# A nanobody against immunity protein 51

An aspartate sits in a loop of bacterial immunity protein 51, its negative charge beside a stretch of largely hydrophobic strand surface. The starting nanobody meets it with arginines from CDR1 and CDR2, while CDR3 lies across the strands. All structures and binding outcomes here are computed predictions, not measurements.

Target sequence: MDIKDFEAAIKPFFWVKYEDTFSVCLDAGEYKAAIFDTWEEEGIEGVEGNGYDWESLAIGFLAERPALAGEISFDPEAGMFCAYSSNEAALREFILGFKDAFEIKLR

Starting nanobody: QVQLVESGGGLVQAGGSLRLSCAASGRTSSIYRMGWFRQAQGKEREFVATIRLDRGNTYYTNSVKGRFTISRDDATNTVYLQMNSLKPEDTAIYYCAAALRSVFFLALREEGWAYWGQGTQVTVSS

Co-folded model of the target and the binder:
């Protein structure tokens, strides 16, 4: 998958490179994920869909993927989710799998 | 409404160490990140290191990884840069900076920082 196809596939997340570190980020207001509505239906209070909520969802995704989890670090704030790694392939695998996983659950 | 004062710069031989300090005063409760940039003569100011004040996450530019350590003393609103194994290419004016938002990718760029110190000179002789 070339870089333009990859960047399109991960939207509304966006990809950032600095030196040998890669980041994938989401402006928390730009993407409404119905998955957080299911959290509220299950009685999980305080879920706002903020960057910390997205981090929690990503940690859940990685719980069954320990080799991948070991490569990914998080740096969220209320307005933005951010994950980063020096391992580009791992971060690409993470964001493609993560997006696919939560979109499948919404079906 | 935030003032930043650096100290600890000086002249040191290659292989030596220095510790820079940055004391923050004023309305510091709105600061999410503090960090260090440096500017060598004739060059643009470049990112060196940052620390996120609420979570403690740190990040370093590649050229200083393993040699520099950024840390914070919560009790005194002071951030430190411990610089070990110094090289002549580390010679620069070092600036402390403070950011009002912890947007990670903007922390690597000057535009992500609201407040700046006056700078302290570090000179590493060969």
């Amino acid at each position: 998958m070339d870089i333009k196809d990859f960047e399109a596939a991960i939207k509304p997340f966006f990809w950032v490179k600095y030196e040998d570190t890669f980041s994938v980020c989401l402006d928390a207001g730009e993407y409404k994920a119905a998955i957080f509505d299911t959290w509220e239906e299950e009685g999980i209070e305080g879920v706002e869909g903020n960057g910390y909520d997205w981090e929690s969802l990503a940690i859940g995704f990685l719980a069954e993927r320990p080799a991948l989890a070991g490569e990914i670090s998080f740096d969220p704030e209320a307005g933005m989710f951010c994950a980063y790694s020096s391992n580009e392939a791992a971060l690409r695998e993470f964001i493609l799998g993560f997006k696919d996983a939560f979109e499948i659950k919404l079906r | 409404q935030v003032q930043l004062v650096e100290s600890g710069g000086g002249l040191v031989q290659a292989g030596g160490s220095l510790r820079l300090s940055c004391a923050a005063s004023g309305r510091t409760s709105s600061i999410y990140r503090m960090g260090w940039f440096r500017q060598a003569q004739g060059k643009e100011r470049e990112f060196v290191a940052t620390i996120r004040l609420d979570r403690g996450n740190t990040y370093y530019t590649n050229s200083v990884k393993g040699r520099f350590t950024i840390s914070r003393d919560d009790a005194t609103n002071t951030v430190y840069l411990q610089m070990n194994s110094l090289k002549p290419e580390d010679t620069a004016i070092y600036y402390c900076a403070a950011a009002l938002r912890s947007v990670f990718f903007l922390a690597l760029r000057e535009e992500g920082w609201a407040y700046w110190g006056q700078g302290t000179q570090v000179t590493v002789s060969s």

Numbering runs sequentially along each chain, without an antibody scheme, and the aspartate is the target's Asp75. Every mutation is in the nanobody. Each round is built on and compared with the current lead, initially the starting design.

## The acidic edge and the neighboring strands

What does R55F+S102M do? Computed binding goes down sharply, and the model cannot place the nanobody reliably. In the lead, CDR2's Arg55 forms a salt bridge with target Glu55 and rests against target Pro76, while CDR3's Ser102 only grazes target Glu77. Phenylalanine cannot pair with an acid, a plausible cost, though the bulkier methionine may also matter.

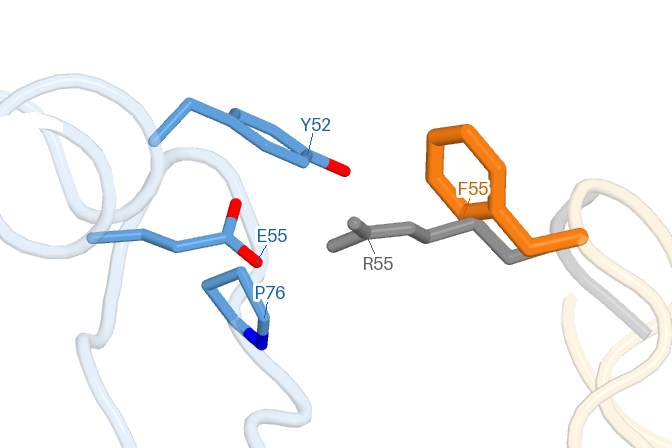
R55F laid onto the lead's pose near target Tyr52, Glu55 and Pro76, with the old side chain gray, the new one orange and target residues blue. Dashes in these pictures mark polar contacts in a single prediction; a bond that most other predictions lack is treated as absent in the text.

How does R52K+S102I fare? It comes out far behind in the prediction, with no dependable binding mode. CDR2's Arg52 bridges to target Asp75 and hydrogen-bonds to target Tyr52 and the Pro76 backbone. Lysine keeps the charge but probably cannot serve all these partners as arginine's broad guanidinium group does. Isoleucine at 102 could contribute too.

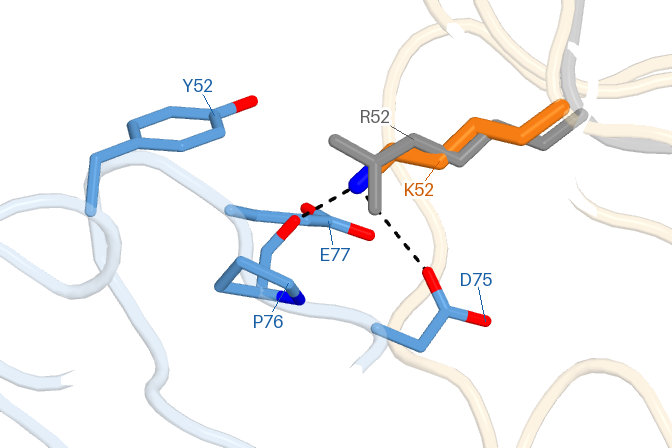
R52K beside target Tyr52, Asp75, Pro76 and Glu77.

What follows from V103I+F104W in CDR3? The predicted effect is strongly negative, and the complex becomes uncertain. The lead's Val103 touches target Met80, and its Phe104 lies against target Asp75, Cys82 and Tyr84. Both replacements add bulk, so crowding is a reasonable guess.

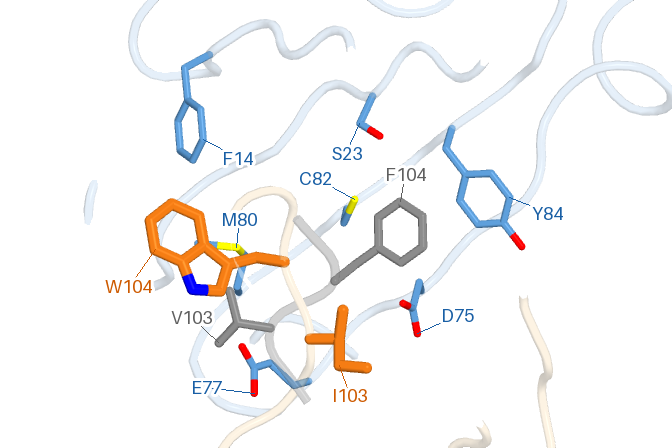
V103I+F104W with target Asp75, Met80, Cys82 and Tyr84.

What about S102E+F105R? This is a much poorer predicted binder, without a trustworthy placement. CDR3's Phe105 covers target Phe14 and Val16, a greasy surface ill suited to arginine's charge. Glutamate at 102 may also be repelled by target Glu77.

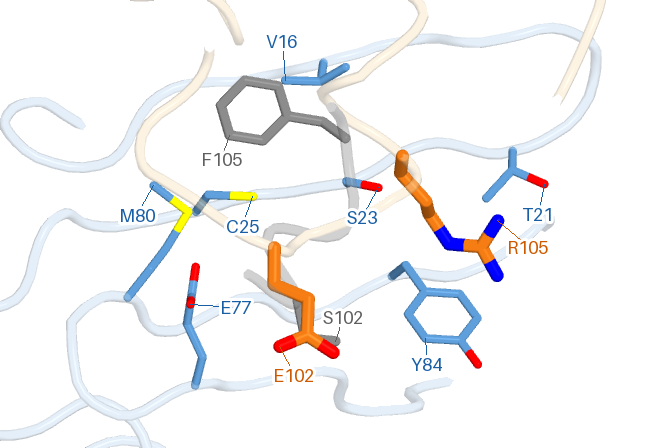
S102E+F105R near target Val16, Cys25, Glu77 and Met80.

Where does R33Y+R101G leave the design? It falls far behind in the prediction, and its orientation is unresolved. Tyrosine cannot reproduce the salt bridge from CDR1's Arg33 to target Asp75. Arg101 only brushes target Glu77, although glycine there might loosen CDR3.

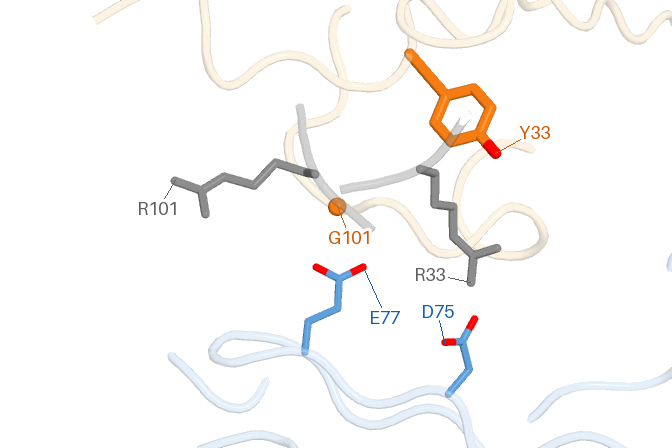
R33Y+R101G beside target Asp75 and Glu77.

How does F104L+F105G compare? It is computed to be highly unfavorable, and no convincing complex forms. Leucine offers less surface to target Cys82 and Tyr84, and glycine leaves no side chain to cover target Phe14 and Val16. Together they probably remove much of CDR3's hydrophobic contact.

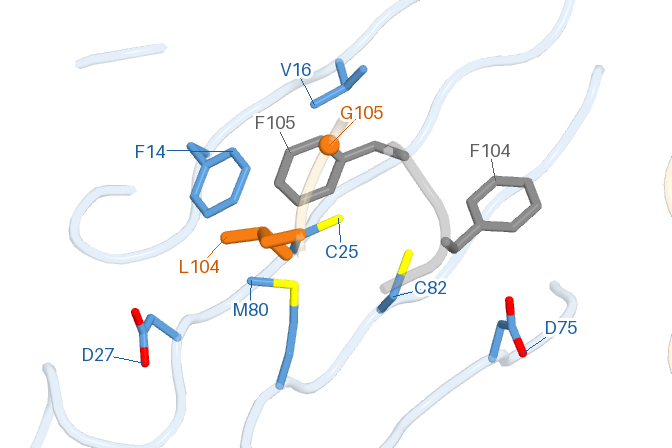
F104L+F105G laid onto the lead's pose near target Phe14, Val16, Asp75 and Cys82.

## CDR3 on the target's strands

What happens with L108F+A114D? Computed binding goes up, and this becomes the current lead. Like the leucine before it, Phe108 in CDR3 lies against target Tyr18, where an aromatic ring may fit more fully. Position 114 makes no lasting target contact as alanine or aspartate. That points toward Phe108, but an indirect effect of Asp114 remains possible.

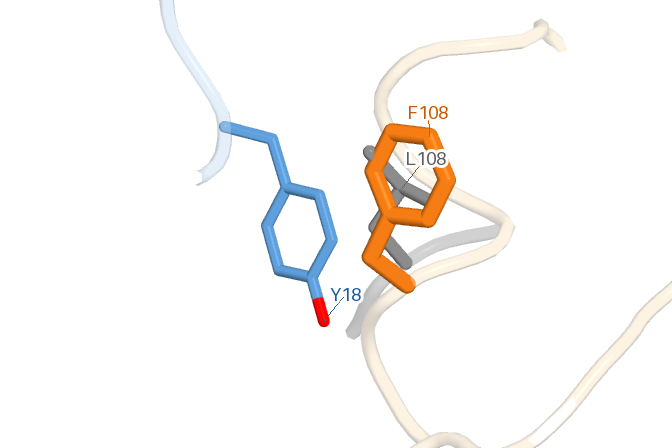
L108F beside target Tyr18.

What does V103I+F105L do to this lead? The variant comes out behind in the prediction. Leucine at 105 reaches the same target residues that Phe105 now does: Phe14, Val16, Cys25 and Met80. Ile103, however, loses valine's contact with Met80 and merely skims target Glu77. Elsewhere, the nanobody's Asn57 gains a hydrogen bond to the target's Phe74 backbone, while its Thr61 loses one to target Tyr18. Looser hydrophobic packing could explain the decline.

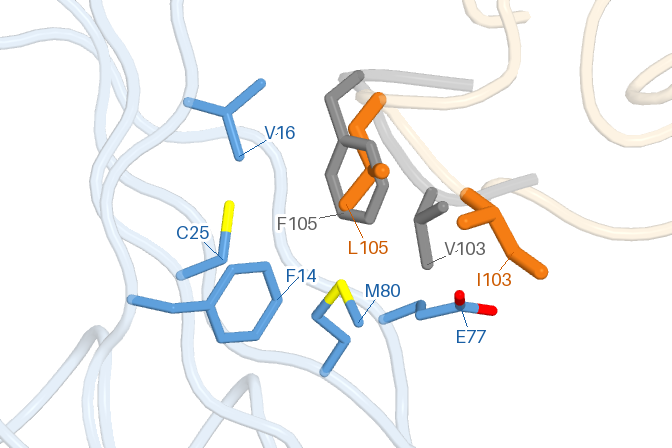
V103I+F105L with target Phe14, Val16, Cys25, Glu77 and Met80.

And R101H+F105N? The predicted effect is heavily negative, leaving the docking in doubt. Arg101 has no persistent target contact in this lead, so suspicion falls on Asn105, a small polar residue facing the hydrophobic patch that phenylalanine covered.

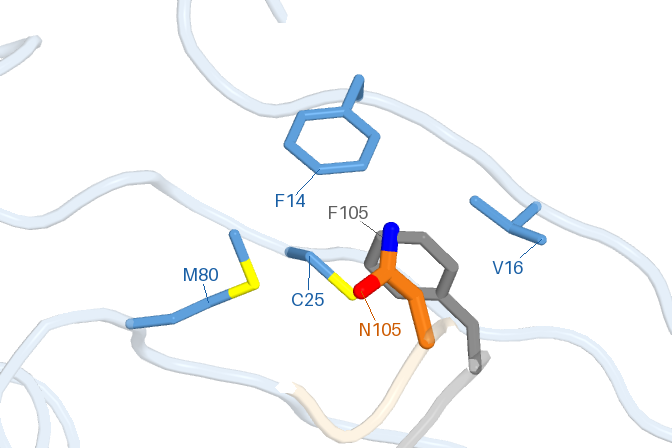
F105N laid onto the lead's pose by target Phe14, Val16, Cys25 and Met80.

How does R52I+V103M turn out? Computed binding drops steeply, with no reliable arrangement of the chains. Isoleucine can make none of Arg52's polar bonds to target Tyr52, Asp75 and Pro76. The long methionine may also fit less neatly than valine against target Met80.

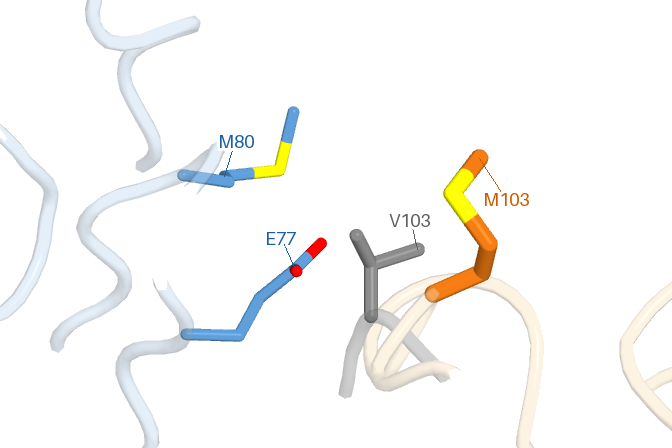
V103M laid onto the lead's pose near target Glu77 and Met80.

What is the effect of V103F+F104W? It gives a far poorer predicted binder that the model cannot seat with confidence. As in the earlier tryptophan pairing, adjacent side chains grow where they meet target Met80, Cys82 and Tyr84. The space may not accommodate such broad rings.

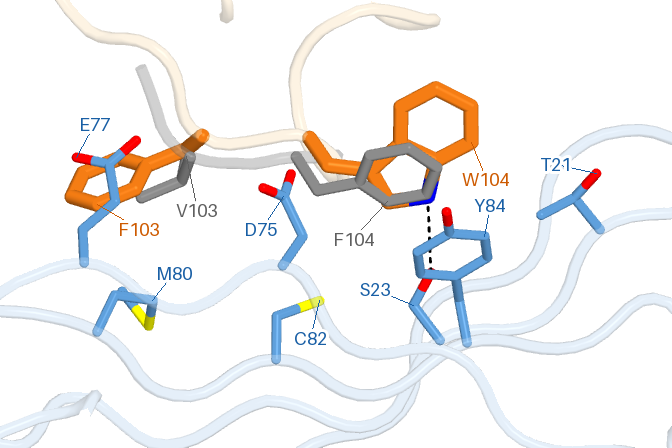
V103F+F104W with target Asp75, Met80, Cys82 and Tyr84.

## The Asp75 loop and its surroundings

What comes of Y32K+F108L? It is computed to be unfavorable. In the lead, CDR1's Tyr32 hydrogen-bonds to the target's Pro76 backbone and leans on Glu77, whereas lysine holds no stable contact. Leu108 still meets target Tyr18, but without a ring. The nanobody's Phe104 also shifts, leaving target Cys82 for Thr21, and new backbone hydrogen bonds run from positions 102 and 104 to target Glu77 and Asp75. Framework Thr61 loses its bond to target Tyr18. Either mutation could be responsible.

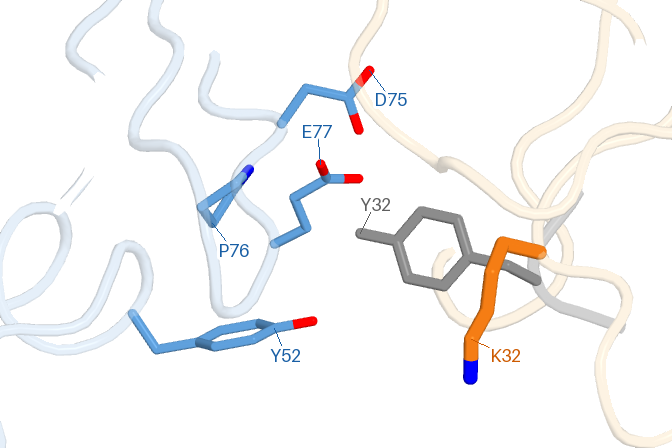
Y32K beside target Tyr52, Asp75, Pro76 and Glu77.

How does R33L+R101F perform? It lands well behind in the prediction, with no clear binding mode. Arg101 has no regular target partner to lose, but leucine at 33 removes a salt bridge to target Asp75. The result echoes the pairing that contained R33Y.

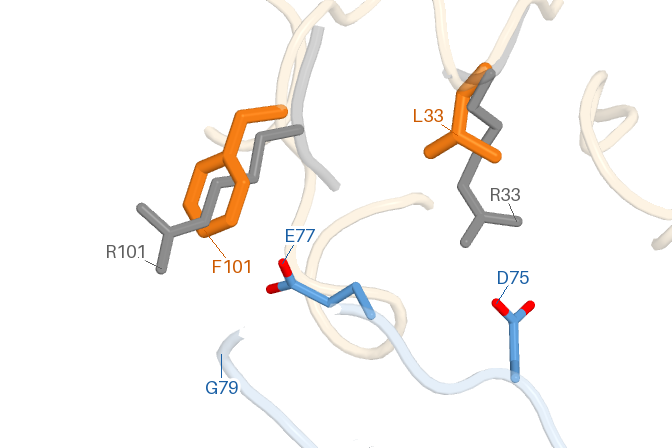
R33L+R101F laid onto the lead's pose near target Asp75, Glu77 and Gly79.

What about R52L+F104L? Computed binding goes down greatly, and the placement is uncertain. Leucine at 52 gives up arginine's polar network, while leucine at 104 offers less surface to target Cys82 and Tyr84. Both positions touch target Asp75, and their effects cannot be separated here.

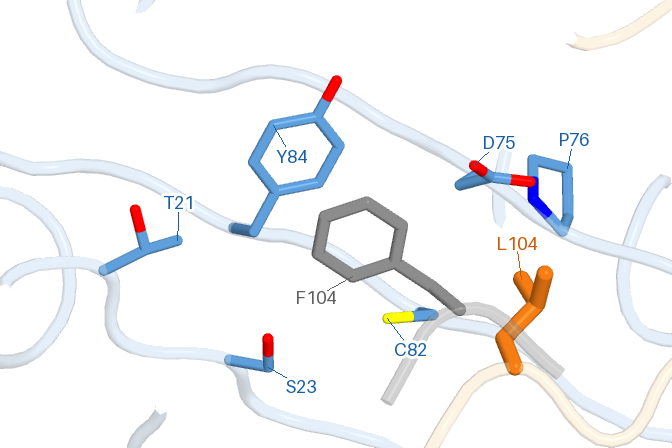
F104L laid onto the lead's pose by target Asp75, Cys82 and Tyr84.

Where does Y32L+R101Y stand? Predicted binding is essentially unchanged, and the lead stays. Leu32 loses the hydrogen bond to target Pro76 and only brushes Glu77, while Tyr101, like arginine, has no consistent target contact. Tyr32's bond therefore looks dispensable. This hints that the earlier Y32K+F108L decline came from losing Phe108 or from lysine specifically.

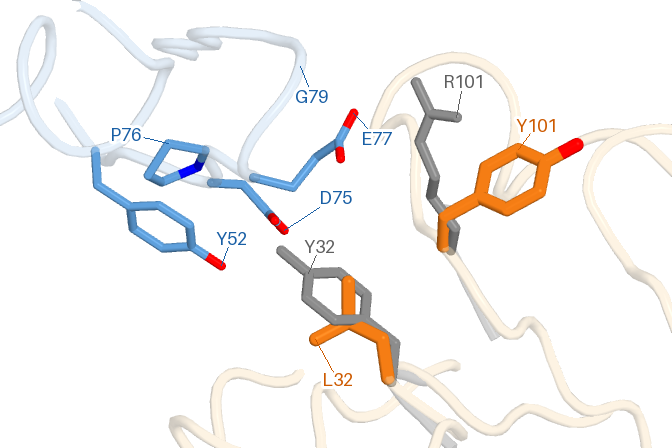
Y32L+R101Y near target Tyr52, Asp75, Pro76 and Glu77.

What does N57I+F104R bring? It is a better predicted binder and becomes the current lead. Arg104 keeps phenylalanine's contacts with target Asp75, Cys82 and Tyr84 and adds a salt bridge to Asp75. Its long, flexible chain may supply reach that leucine lacks without tryptophan's width. In CDR2, Asn57 only skimmed target Phe74 and Tyr84, whereas Ile57 settles against Asp75. The nanobody's Tyr59 switches its hydrogen bond from target Thr21 to Glu19, and its Thr61 loses the bond to target Tyr18. Neither mutation is tested alone, so the gain belongs to the pair.

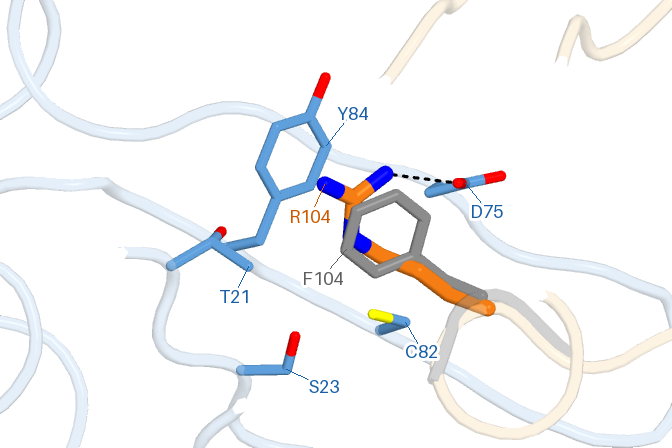
F104R with target Thr21, Ser23, Asp75, Cys82 and Tyr84.

How does R104W+F108L compare with this lead? The predicted effect is strongly negative, with no credible docking. Tryptophan removes the new salt bridge to target Asp75 and may again crowd the site. Leucine takes away the ring at 108, which now touches target Thr21 as well as Tyr18.

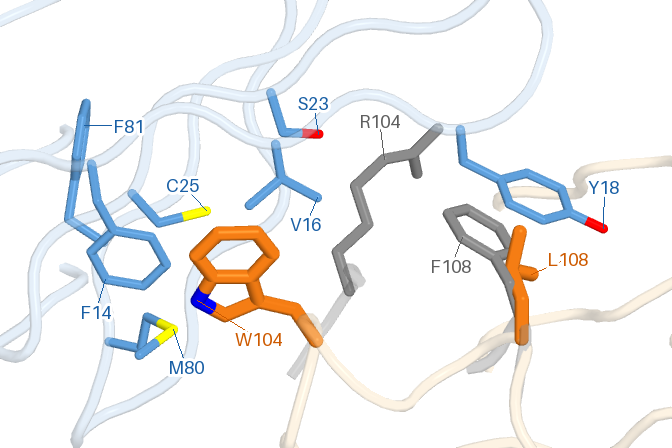
R104W+F108L laid onto the lead's pose near target Phe14, Val16, Tyr18 and Met80.

What happens with Y32R+R52P? It comes out far behind in the prediction, its position on the target undetermined. Proline erases Arg52's bonds to target Tyr52, Asp75 and Pro76 and may distort CDR2. Arginine also replaces Tyr32, which bonds to the Pro76 backbone, but since leucine was tolerated there, position 52 is the likelier cause.

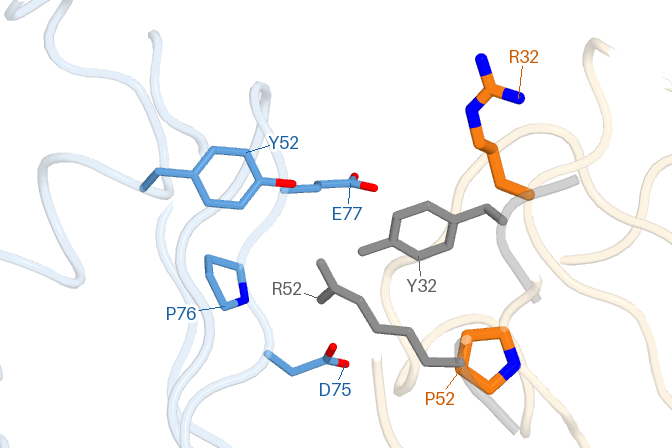
Y32R+R52P beside target Tyr52, Asp75, Pro76 and Glu77.

## The whole interface

The best design carries N57I+F104R+L108F+A114D. It is a much better predicted binder than the starting nanobody, with moderate confidence in the modelled interface.

Its sequence: QVQLVESGGGLVQAGGSLRLSCAASGRTSSIYRMGWFRQAQGKEREFVATIRLDRGITYYTNSVKGRFTISRDDATNTVYLQMNSLKPEDTAIYYCAAALRSVRFLAFREEGWDYWGQGTQVTVSS

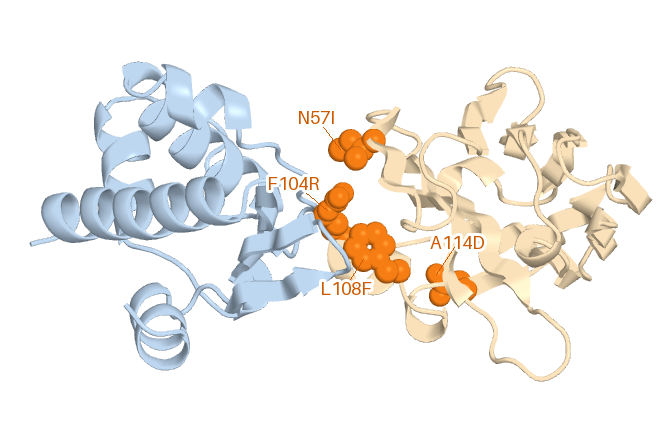
The final complex, with the target pale blue, the nanobody pale orange and side chains that differ from the start as orange spheres.

The predictions favor surrounding target Asp75 with arginines at nanobody positions 33, 52 and 104, with Ile57 alongside, and keeping Arg55 opposite target Glu55. Every pair that replaces Arg52, even with lysine, is computed to be strongly unfavorable.

Over the strands, they favor a compact Val103 against target Met80, Phe105 on the patch around target Phe14 and Val16, and Phe108 against target Tyr18. The nanobody's Phe47, Tyr59, Thr61 and Asn62 also meet the target from Tyr18 to Thr21, but go untested. Positions 32 and 101 appear to allow some variation.

Because mutations come in pairs, these preferences are inferences. With that caution, the predictions argue against removing the arginines at 33, 52 or 55, enlarging 102 or 103, putting tryptophan or leucine at 104, and placing glycine or a polar or charged side chain at 105.